A nanobody against an auxin-responsive protein from Amborella trichopoda

Target sequence: MADMDDCLSSIEEPNKEQVFRSTKVFMKGQAIGRAVNLNILNSYDQLKDALEDKFQIWGELQNCNHKWVLLYIDHDGEMMIVGDDPWPEFRNIAKKILIYSREEVNRMMMPVDFGF

Starting nanobody sequence: QVQLQESGGGLVQAGGSLRLSCAASGSISRNTSMGWYRQAPGKQRELVAVIFSRYIIYADSVKGRFTISRDNAKNTVYLQMDSLRPEDTAVYYCNALRFSVDNEHYWGQGTQVTVSS

Structure prediction before any mutation:
Amino acid sequence: MADMDDCLSSIEEPNKEQVFRSTKVFMKGQAIGRAVNLNILNSYDQLKDALEDKFQIWGELQNCNHKWVLLYIDHDGEMMIVGDDPWPEFRNIAKKILIYSREEVNRMMMPVDFGF
Amino acid sequence: QVQLQESGGGLVQAGGSLRLSCAASGSISRNTSMGWYRQAPGKQRELVAVIFSRYIIYADSVKGRFTISRDNAKNTVYLQMDSLRPEDTAVYYCNALRFSVDNEHYWGQGTQVTVSS
Repeated sequence: MADMDDCLSSIEEPNKEQVFRSTKVFMKGQAIGRAVNLNILNSYDQLKDALEDKFQIWGELQNCNHKWVLLYIDHDGEMMIVGDDPWPEFRNIAKKILIYSREEVNRMMMPVDFGF
Repeated sequence: QVQLQESGGGLVQAGGSLRLSCAASGSISRNTSMGWYRQAPGKQRELVAVIFSRYIIYADSVKGRFTISRDNAKNTVYLQMDSLRPEDTAVYYCNALRFSVDNEHYWGQGTQVTVSS
């Protein structure tokens, strides 16, 4: 259990300023993000539970009512849908999480200005 | 840069079916969605369906009749159109969207679908 530090890279990290991985989560219509520590979560289900608690939307992420879409921003600033990556990989690449309404995502996907 | 090539359009009787295909080449990434829009003469281009990972959107007017699907290995998106109606007559455009802060849209040249009564 304690023979290799690279399998538990966060244990011997010399960079204390990056040890805590607080990921900001923003909800549509809220200017201030809420922090979540992805390192203490082990699955997307646990992430959804944590977000439902933080934003007081219990049952709305776990149930397939499709009111909300979870998106994330990676380190290159690219926007992606939460859930496509294996959880351990997602935990490392997600820099910001967005909880957008279905209507907002639909509007973002509309091309601007079809006319002339 | 993304290039899109549609195929599968044509003339069909009301109640019939068509399957559209759109092959994408170039810089396709994980944040690229693909979809179909249509434009009837004198009308604005409107959404038909889009697929982004497991997230799928349909226009209300086609829900239950059209099915979008994607073959990531071929970078190809399909639109199965069943129970076609004359009001489905339009030029159908394939669209690829890099879903990012800049939201870059790429368009095919379109394929005509005509549904006769």

The site on the target spans strand residues from Val69 to Ile81, the loop from Val82 to Asp85, a helical stretch from Arg102 to Met109, and the tail that follows. It mixes acidic side chains with nonpolar ones, including several methionines. Residues are numbered sequentially along each chain, not by an antibody scheme. All structures and binding outcomes here are predictions, with no affinity measurements behind them. Each variant is compared with the parent, the best design up to that point, and every replacement is in the nanobody.

1. What does Ser100 to Gly, in CDR3, do to the starting design? Prediction: The replacement is computed to be about neutral, and the parent stays. Serine only grazes the target's Glu78 and Met79, and glycine grazes Met79, so little is given up. Elsewhere, the binder's Ser53 gains contact with target Ile81, while its Phe99 loses target Leu71.

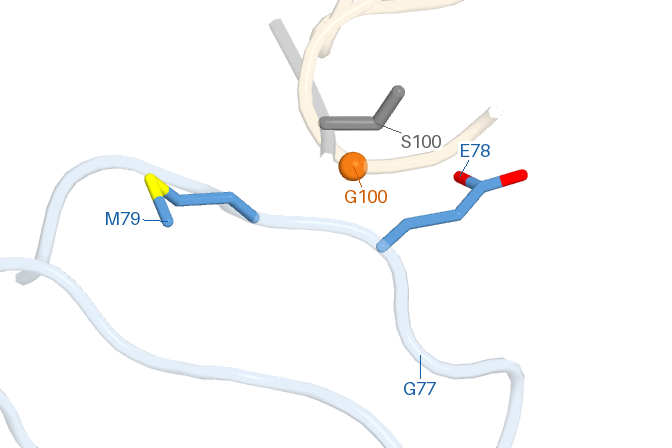
Ser100 to Gly near Gly77, Glu78 and Met79, with the old side chain in gray, the new residue in orange and target residues in blue. Dashes in these pictures mark polar contacts in a single prediction; the text goes by what most predictions agree on, which may be fewer bonds.

2. How does Leu97 to Phe, also in CDR3, compare? Prediction: Expected binding is about the same, so leucine is kept. Leucine rests against the target's Met109, and the larger ring reaches Met108 as well. The binder's Ser53 again meets target Ile81, but its Trp107 loses target Phe114, so the gains and the loss may cancel.

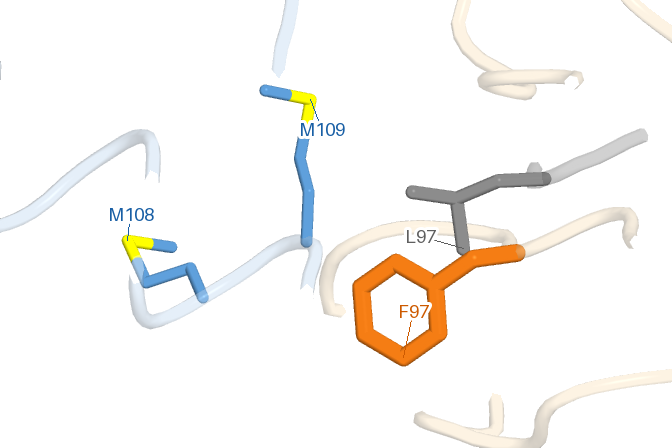
Leu97 to Phe beside target Met108 and Met109.

3. What follows from Tyr55 to Thr in CDR2? Prediction: This variant is expected to be a weaker binder and is set aside. Tyrosine lies against the target's Val69, Ile81, Arg102, Val105 and Met109 and hydrogen-bonds to Asn106. With threonine, the complex cannot be modelled reliably. Its short, branched side chain probably lacks the reach to span this patch.

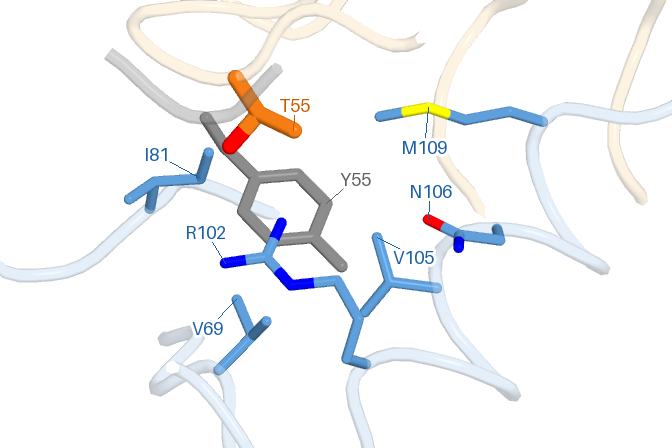
Tyr55 to Thr among target Val69, Ile81, Arg102, Val105, Asn106 and Met109.

4. What is the effect of Ser53 to Ile in CDR2? Prediction: The change is computed to be unfavorable and is dropped. Serine hydrogen-bonds to the target's Asp84, which an isoleucine side chain cannot do. The variant has no dependable binding geometry, but a nonpolar group beside a carboxylate is a plausible cause.

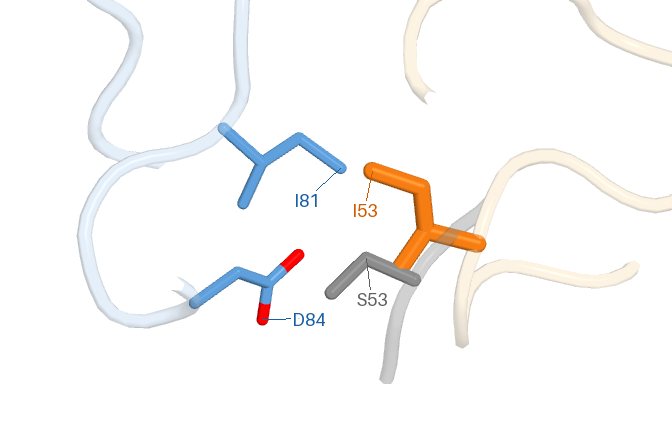
Ser53 to Ile near target Ile81 and Asp84.

5. And Ser53 to Arg, at the same position? Prediction: Binding is expected to be essentially unchanged, and the parent remains. In place of serine's hydrogen bond, arginine lies along the target's Asp84 and forms salt bridges with both Asp84 and Asp85. A long side chain can evidently fit if it suits the acidic loop, although the added charge pairs bring no computed advantage.

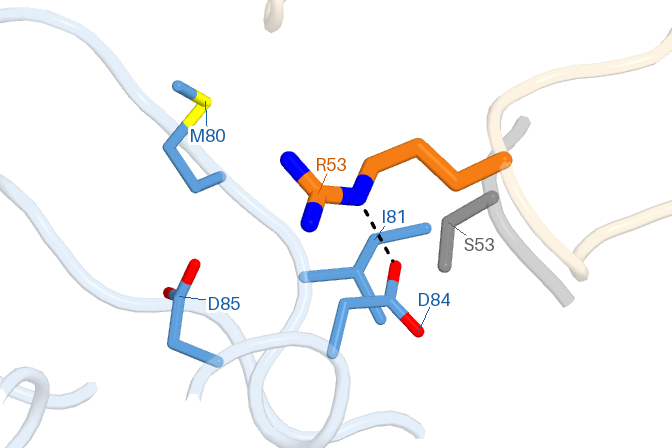
Ser53 to Arg with target Met80, Ile81, Asp84 and Asp85.

6. How does Tyr55 to Gln, in CDR2, fare? Prediction: It is expected to be a much stronger binder and becomes the parent. Glutamine keeps contact with the target's Ile81 and Met109, gives up Val69, Val105 and Asn106, and hydrogen-bonds to Arg102. Meanwhile the binder's Ser33 settles against target Met109 and hydrogen-bonds to its backbone, and Ser53 meets target Ile81. Glutamine reaches farther than threonine, and the gain may owe as much to these neighboring adjustments as to its own bond.

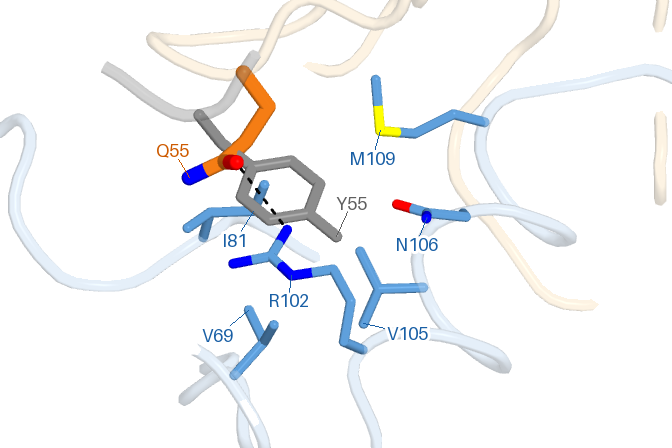
Tyr55 to Gln among target Val69, Ile81, Arg102, Val105, Asn106 and Met109.

7. What happens with Phe99 to Leu in CDR3? Prediction: A weaker binder is expected, so phenylalanine stays. In the new parent, its ring touches the target's Leu71, Met79, Val105, Met108 and Met109, whereas leucine retains only Met108. The binder's Asn103 also loses target Val112. Leucine is nonpolar too, but seems too small to cover this surface.

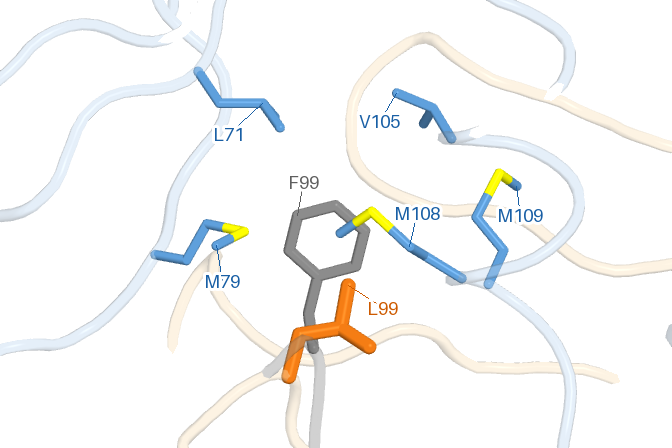
Phe99 to Leu with target Leu71, Met79, Val105, Met108 and Met109.

8. What does Arg30 to Phe, in CDR1, bring? Prediction: It is computed to be strongly unfavorable and is not kept. Arginine lies against the target's Met80 and forms a salt bridge with Asp85. A ring might suit the methionine but offers the aspartate no charge. That reading is tentative, since the variant's placement on the target is uncertain.

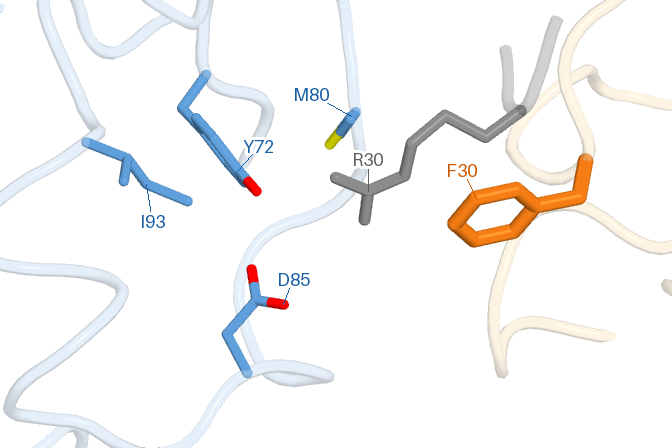
Arg30 to Phe near target Tyr72, Met80, Asp85 and Ile93.

9. How do Ile57 to Phe in CDR2 and Asn95 to Gln in CDR3 act together? Prediction: The pair is expected to give a much weaker binder, and neither is carried forward. In the parent, Ile57 contacts the target's Asn106 and Met109, and Asn95 contacts Pro111. No trustworthy complex emerges for the variant. Both replacements add bulk and could crowd the interface, but their effects cannot be separated.

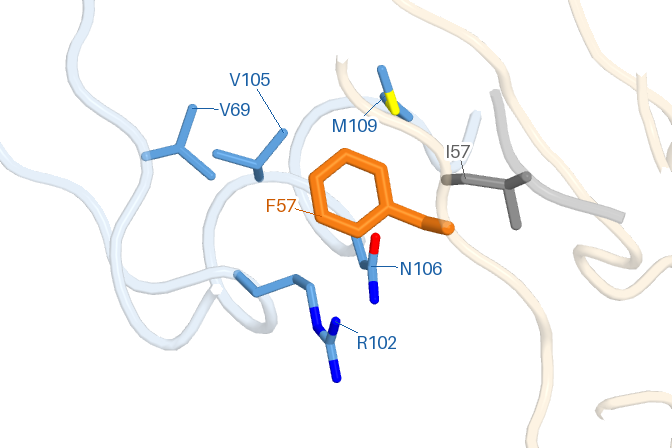
Ile57 to Phe near target Val69, Arg102, Val105, Asn106 and Met109.

10. What comes of Arg54 to Val in CDR2? Prediction: The computed effect is very unfavorable, and arginine is retained. It forms a salt bridge with the target's Asp84, hydrogen-bonds to the Val82 backbone and touches Gly83. Valine still touches Asp84 and bonds to it through the backbone, but the nanobody shifts. Binder Arg30 picks up target Tyr72 and Asp74, and binder Tyr37 takes over from Ser33 in bonding to the Met109 backbone while losing target Phe114. Arg54 therefore appears to help hold the nanobody's orientation.

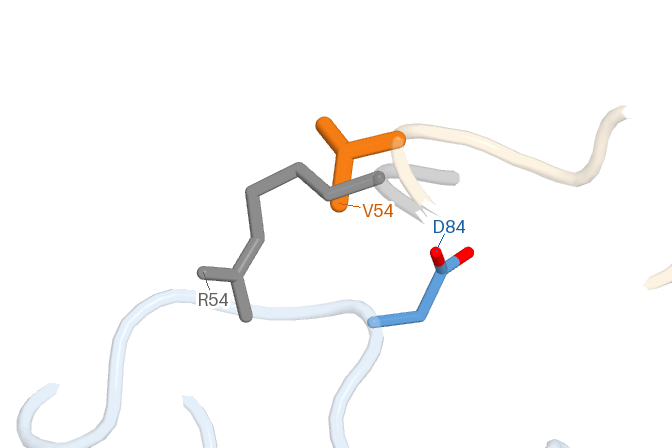
Arg54 to Val beside target Asp84, with the old binder laid onto the new pose.

11. What about Arg30 to Val in CDR1? Prediction: This variant is expected to bind far more weakly and is discarded. Where arginine engages the target's Met80 and Asp85, the short, uncharged valine makes no lasting contact. The binder's Ser33, Asn95 and Leu97 also lose packing against target Met109, Pro111 and Met110, respectively, suggesting that the loosening spreads across the interface.

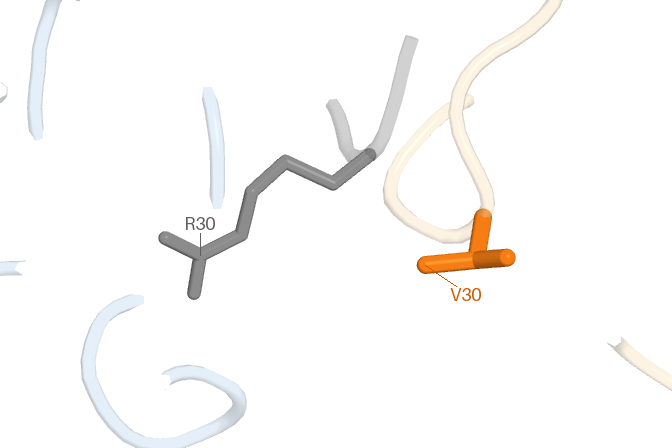
Arg30 to Val, with the old binder laid onto the new pose and no target residue close enough to be drawn.

12. How does Phe52 to Gln, in CDR2, turn out? Prediction: A much weaker binder is expected, and the parent stands. Phenylalanine sits against the target's Ile81 and Met109, while the glutamine variant cannot be placed with confidence. A polar amide is probably a poor substitute for a broad ring on these two nonpolar side chains.

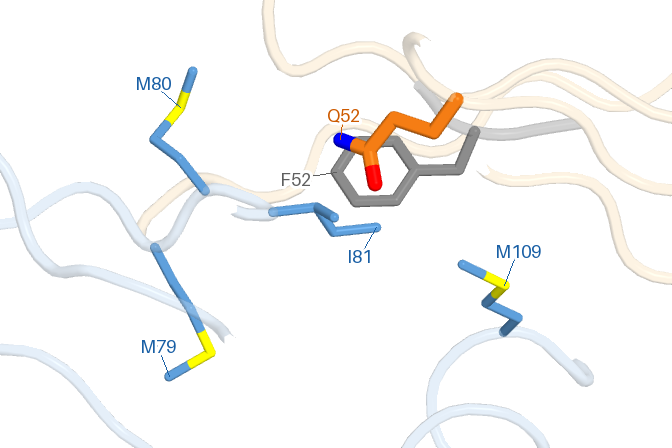
Phe52 to Gln near target Met79, Met80, Ile81 and Met109.

13. What does Val50 to Ile do in CDR2? Prediction: It is computed to be highly unfavorable, so valine stays. Both side chains touch the target's Met109, but in the variant, binder Ser33 loses its packing against that methionine and binder Asn103 loses target Val112. The extra carbon may disturb a tight fit, though these modest changes do not fully explain so large a penalty.

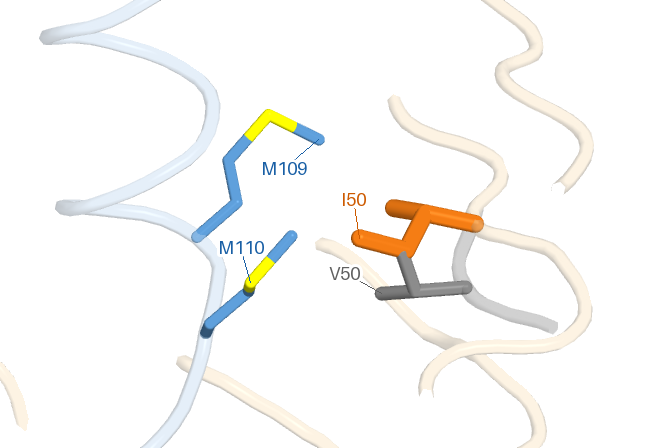
Val50 to Ile beside target Met109 and Met110.

14. What results from combining Arg30 to Lys in CDR1 with Phe99 to Leu in CDR3? Prediction: The combination is expected to be a far weaker binder and is set aside. Lysine preserves both the contact with target Met80 and the salt bridge to Asp85. Leucine again keeps only target Met108, and binder Asn103 loses target Val112. The drop exceeds that for leucine alone in variant 7, suggesting that lysine adds a cost here which the contacts do not explain.

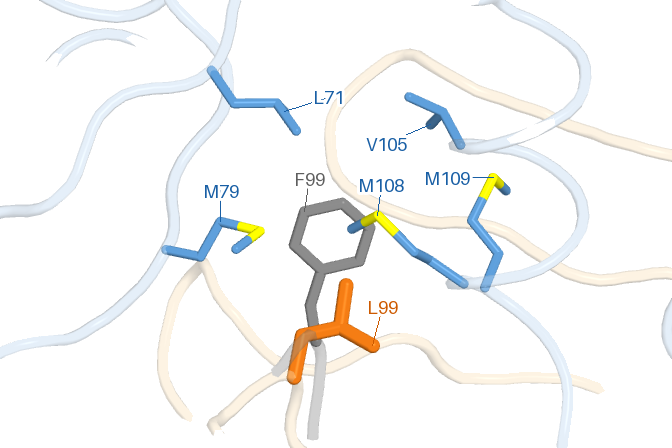
Phe99 to Leu, one of the two replacements, with target Leu71, Met79, Val105, Met108 and Met109.

15. What does Ser100 to Gly do in the parent carrying Gln55? Prediction: The replacement is computed to be favorable, and this variant becomes the parent. Serine has no persistent contact here, glycine only brushes the target's Met79 and Met108, and binder Asn103 loses target Val112. These contacts do not account for the gain. Glycine's backbone freedom may help CDR3 settle, but its neutral result in variant 1 suggests that any benefit depends on the surrounding sequence.

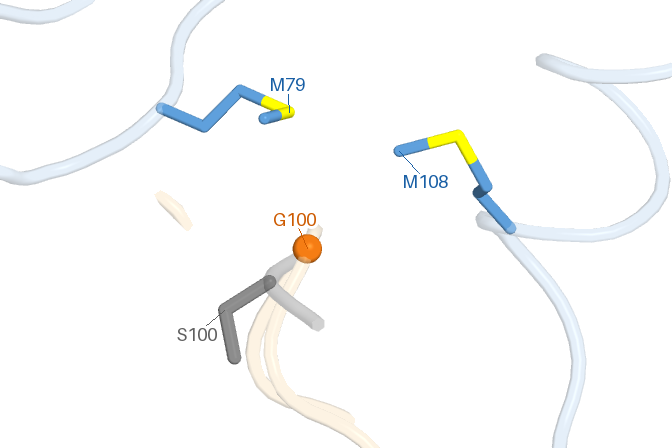
Ser100 to Gly near target Met79 and Met108.

16. How does Ser33 to Asn, in CDR1, compare? Prediction: Much weaker binding is expected, and serine is kept. Serine fits against the target's Met109 and hydrogen-bonds to its backbone, whereas the variant yields no reliable complex. Asparagine can also form hydrogen bonds, so its greater size or different geometry is the likelier problem.

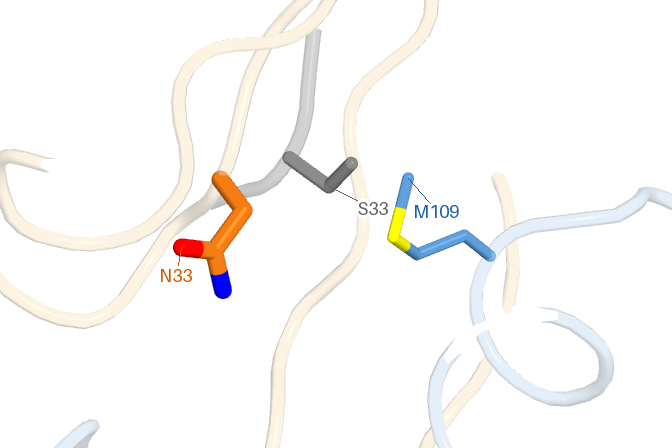
Ser33 to Asn beside target Met109.

17. What follows from Ser53 to Leu in CDR2? Prediction: The change is computed to be strongly unfavorable and is dropped. In this parent, serine touches the target's Ile81 and hydrogen-bonds to Asp84. Leucine, like isoleucine, leaves the binding geometry uncertain. Since the larger arginine is tolerated in the starting design, the lack of a polar partner for Asp84 explains this better than size alone.

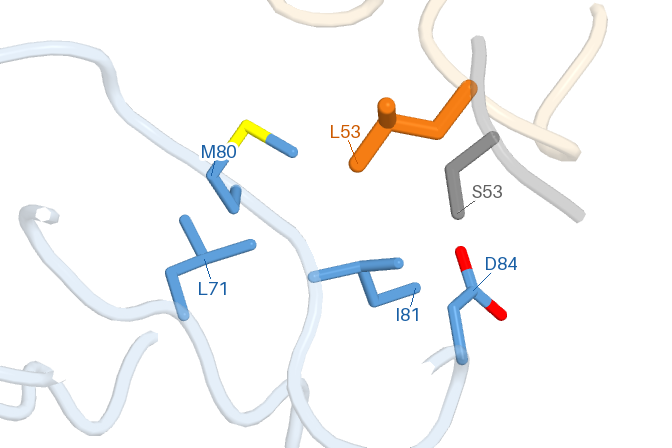
Ser53 to Leu near target Leu71, Met80, Ile81 and Asp84.

18. What is the joint effect of Gln55 to Tyr in CDR2 and His105 to Asn in CDR3? Prediction: The variant is expected to be a stronger binder, and both replacements are carried forward. Tyrosine keeps the target's Ile81 and Met109, regains Val69, and rests against Arg102 where glutamine forms a hydrogen bond. Histidine contacts target Pro111, while asparagine only skims Pro111 and Asp113. The binder's Phe52 gains target Met108, and its Phe99 makes a backbone-to-backbone hydrogen bond with target Met79. Binder Gln44, Leu47 and Leu97 lose target Phe116, Phe114 and Met109, respectively. Neither replacement can be credited alone, and given variant 6, the preference at position 55 may depend on context.

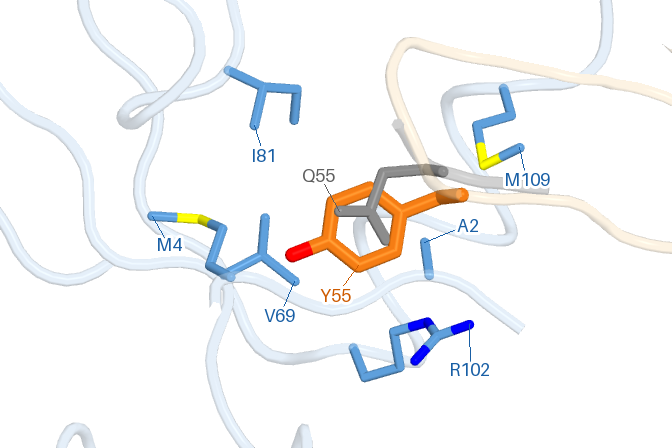
Gln55 to Tyr with target Val69, Ile81, Arg102 and Met109 among the residues drawn.

Variant 18 is the best design overall. It has a confidently modelled interface and is expected to be a much stronger binder than the starting nanobody. Because position 55 returns to tyrosine, it differs from the start only by Ser100 to Gly and His105 to Asn.

Final nanobody sequence: QVQLQESGGGLVQAGGSLRLSCAASGSISRNTSMGWYRQAPGKQRELVAVIFSRYIIYADSVKGRFTISRDNAKNTVYLQMDSLRPEDTAVYYCNALRFGVDNENYWGQGTQVTVSS

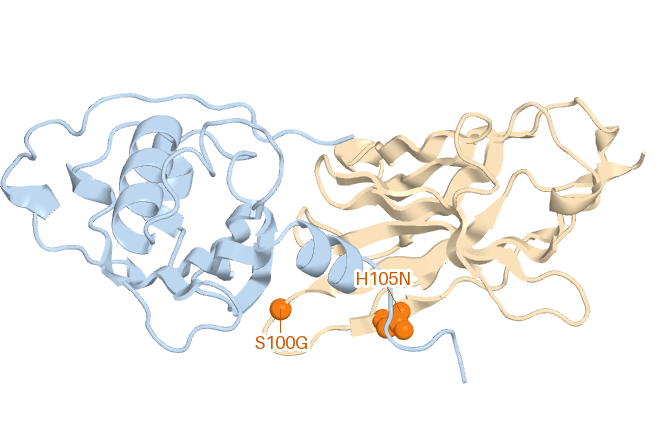
The final complex, with the target in pale blue, the binder in pale orange and the side chains that differ from the start as orange spheres.

For this target, the predictions favor a binder that pairs with the acidic loop while fitting closely around Met109. On the acidic side, they favor arginine at binder positions 30 and 54, facing target Asp85 and Asp84, and a hydrogen-bond donor such as serine at 53. Every nonpolar replacement tried at these three positions is computed to be unfavorable.

Over the target's Ile81, Met108 and Met109, they favor phenylalanine at binder positions 52 and 99, with compact Ser33 and Val50 beside Met109. Position 55 appears to need enough reach to meet target Ile81 and Arg102, which tyrosine and glutamine supply. Glycine at 100 is neutral or helpful depending on the parent, and asparagine at 105 is supported only alongside the return to Tyr55. Binder Arg98 pairs with target Glu78, and framework Tyr37, Arg45, Leu47 and Trp107 cover the target's tail, though no variant tests them.

The predictions argue against enlarging positions 33 and 50, against glutamine at 52, threonine at 55 or leucine at 99, and against adding bulk at 57 and 95 together. Extra contacts alone, as at 53 and 97, do not ensure stronger predicted binding.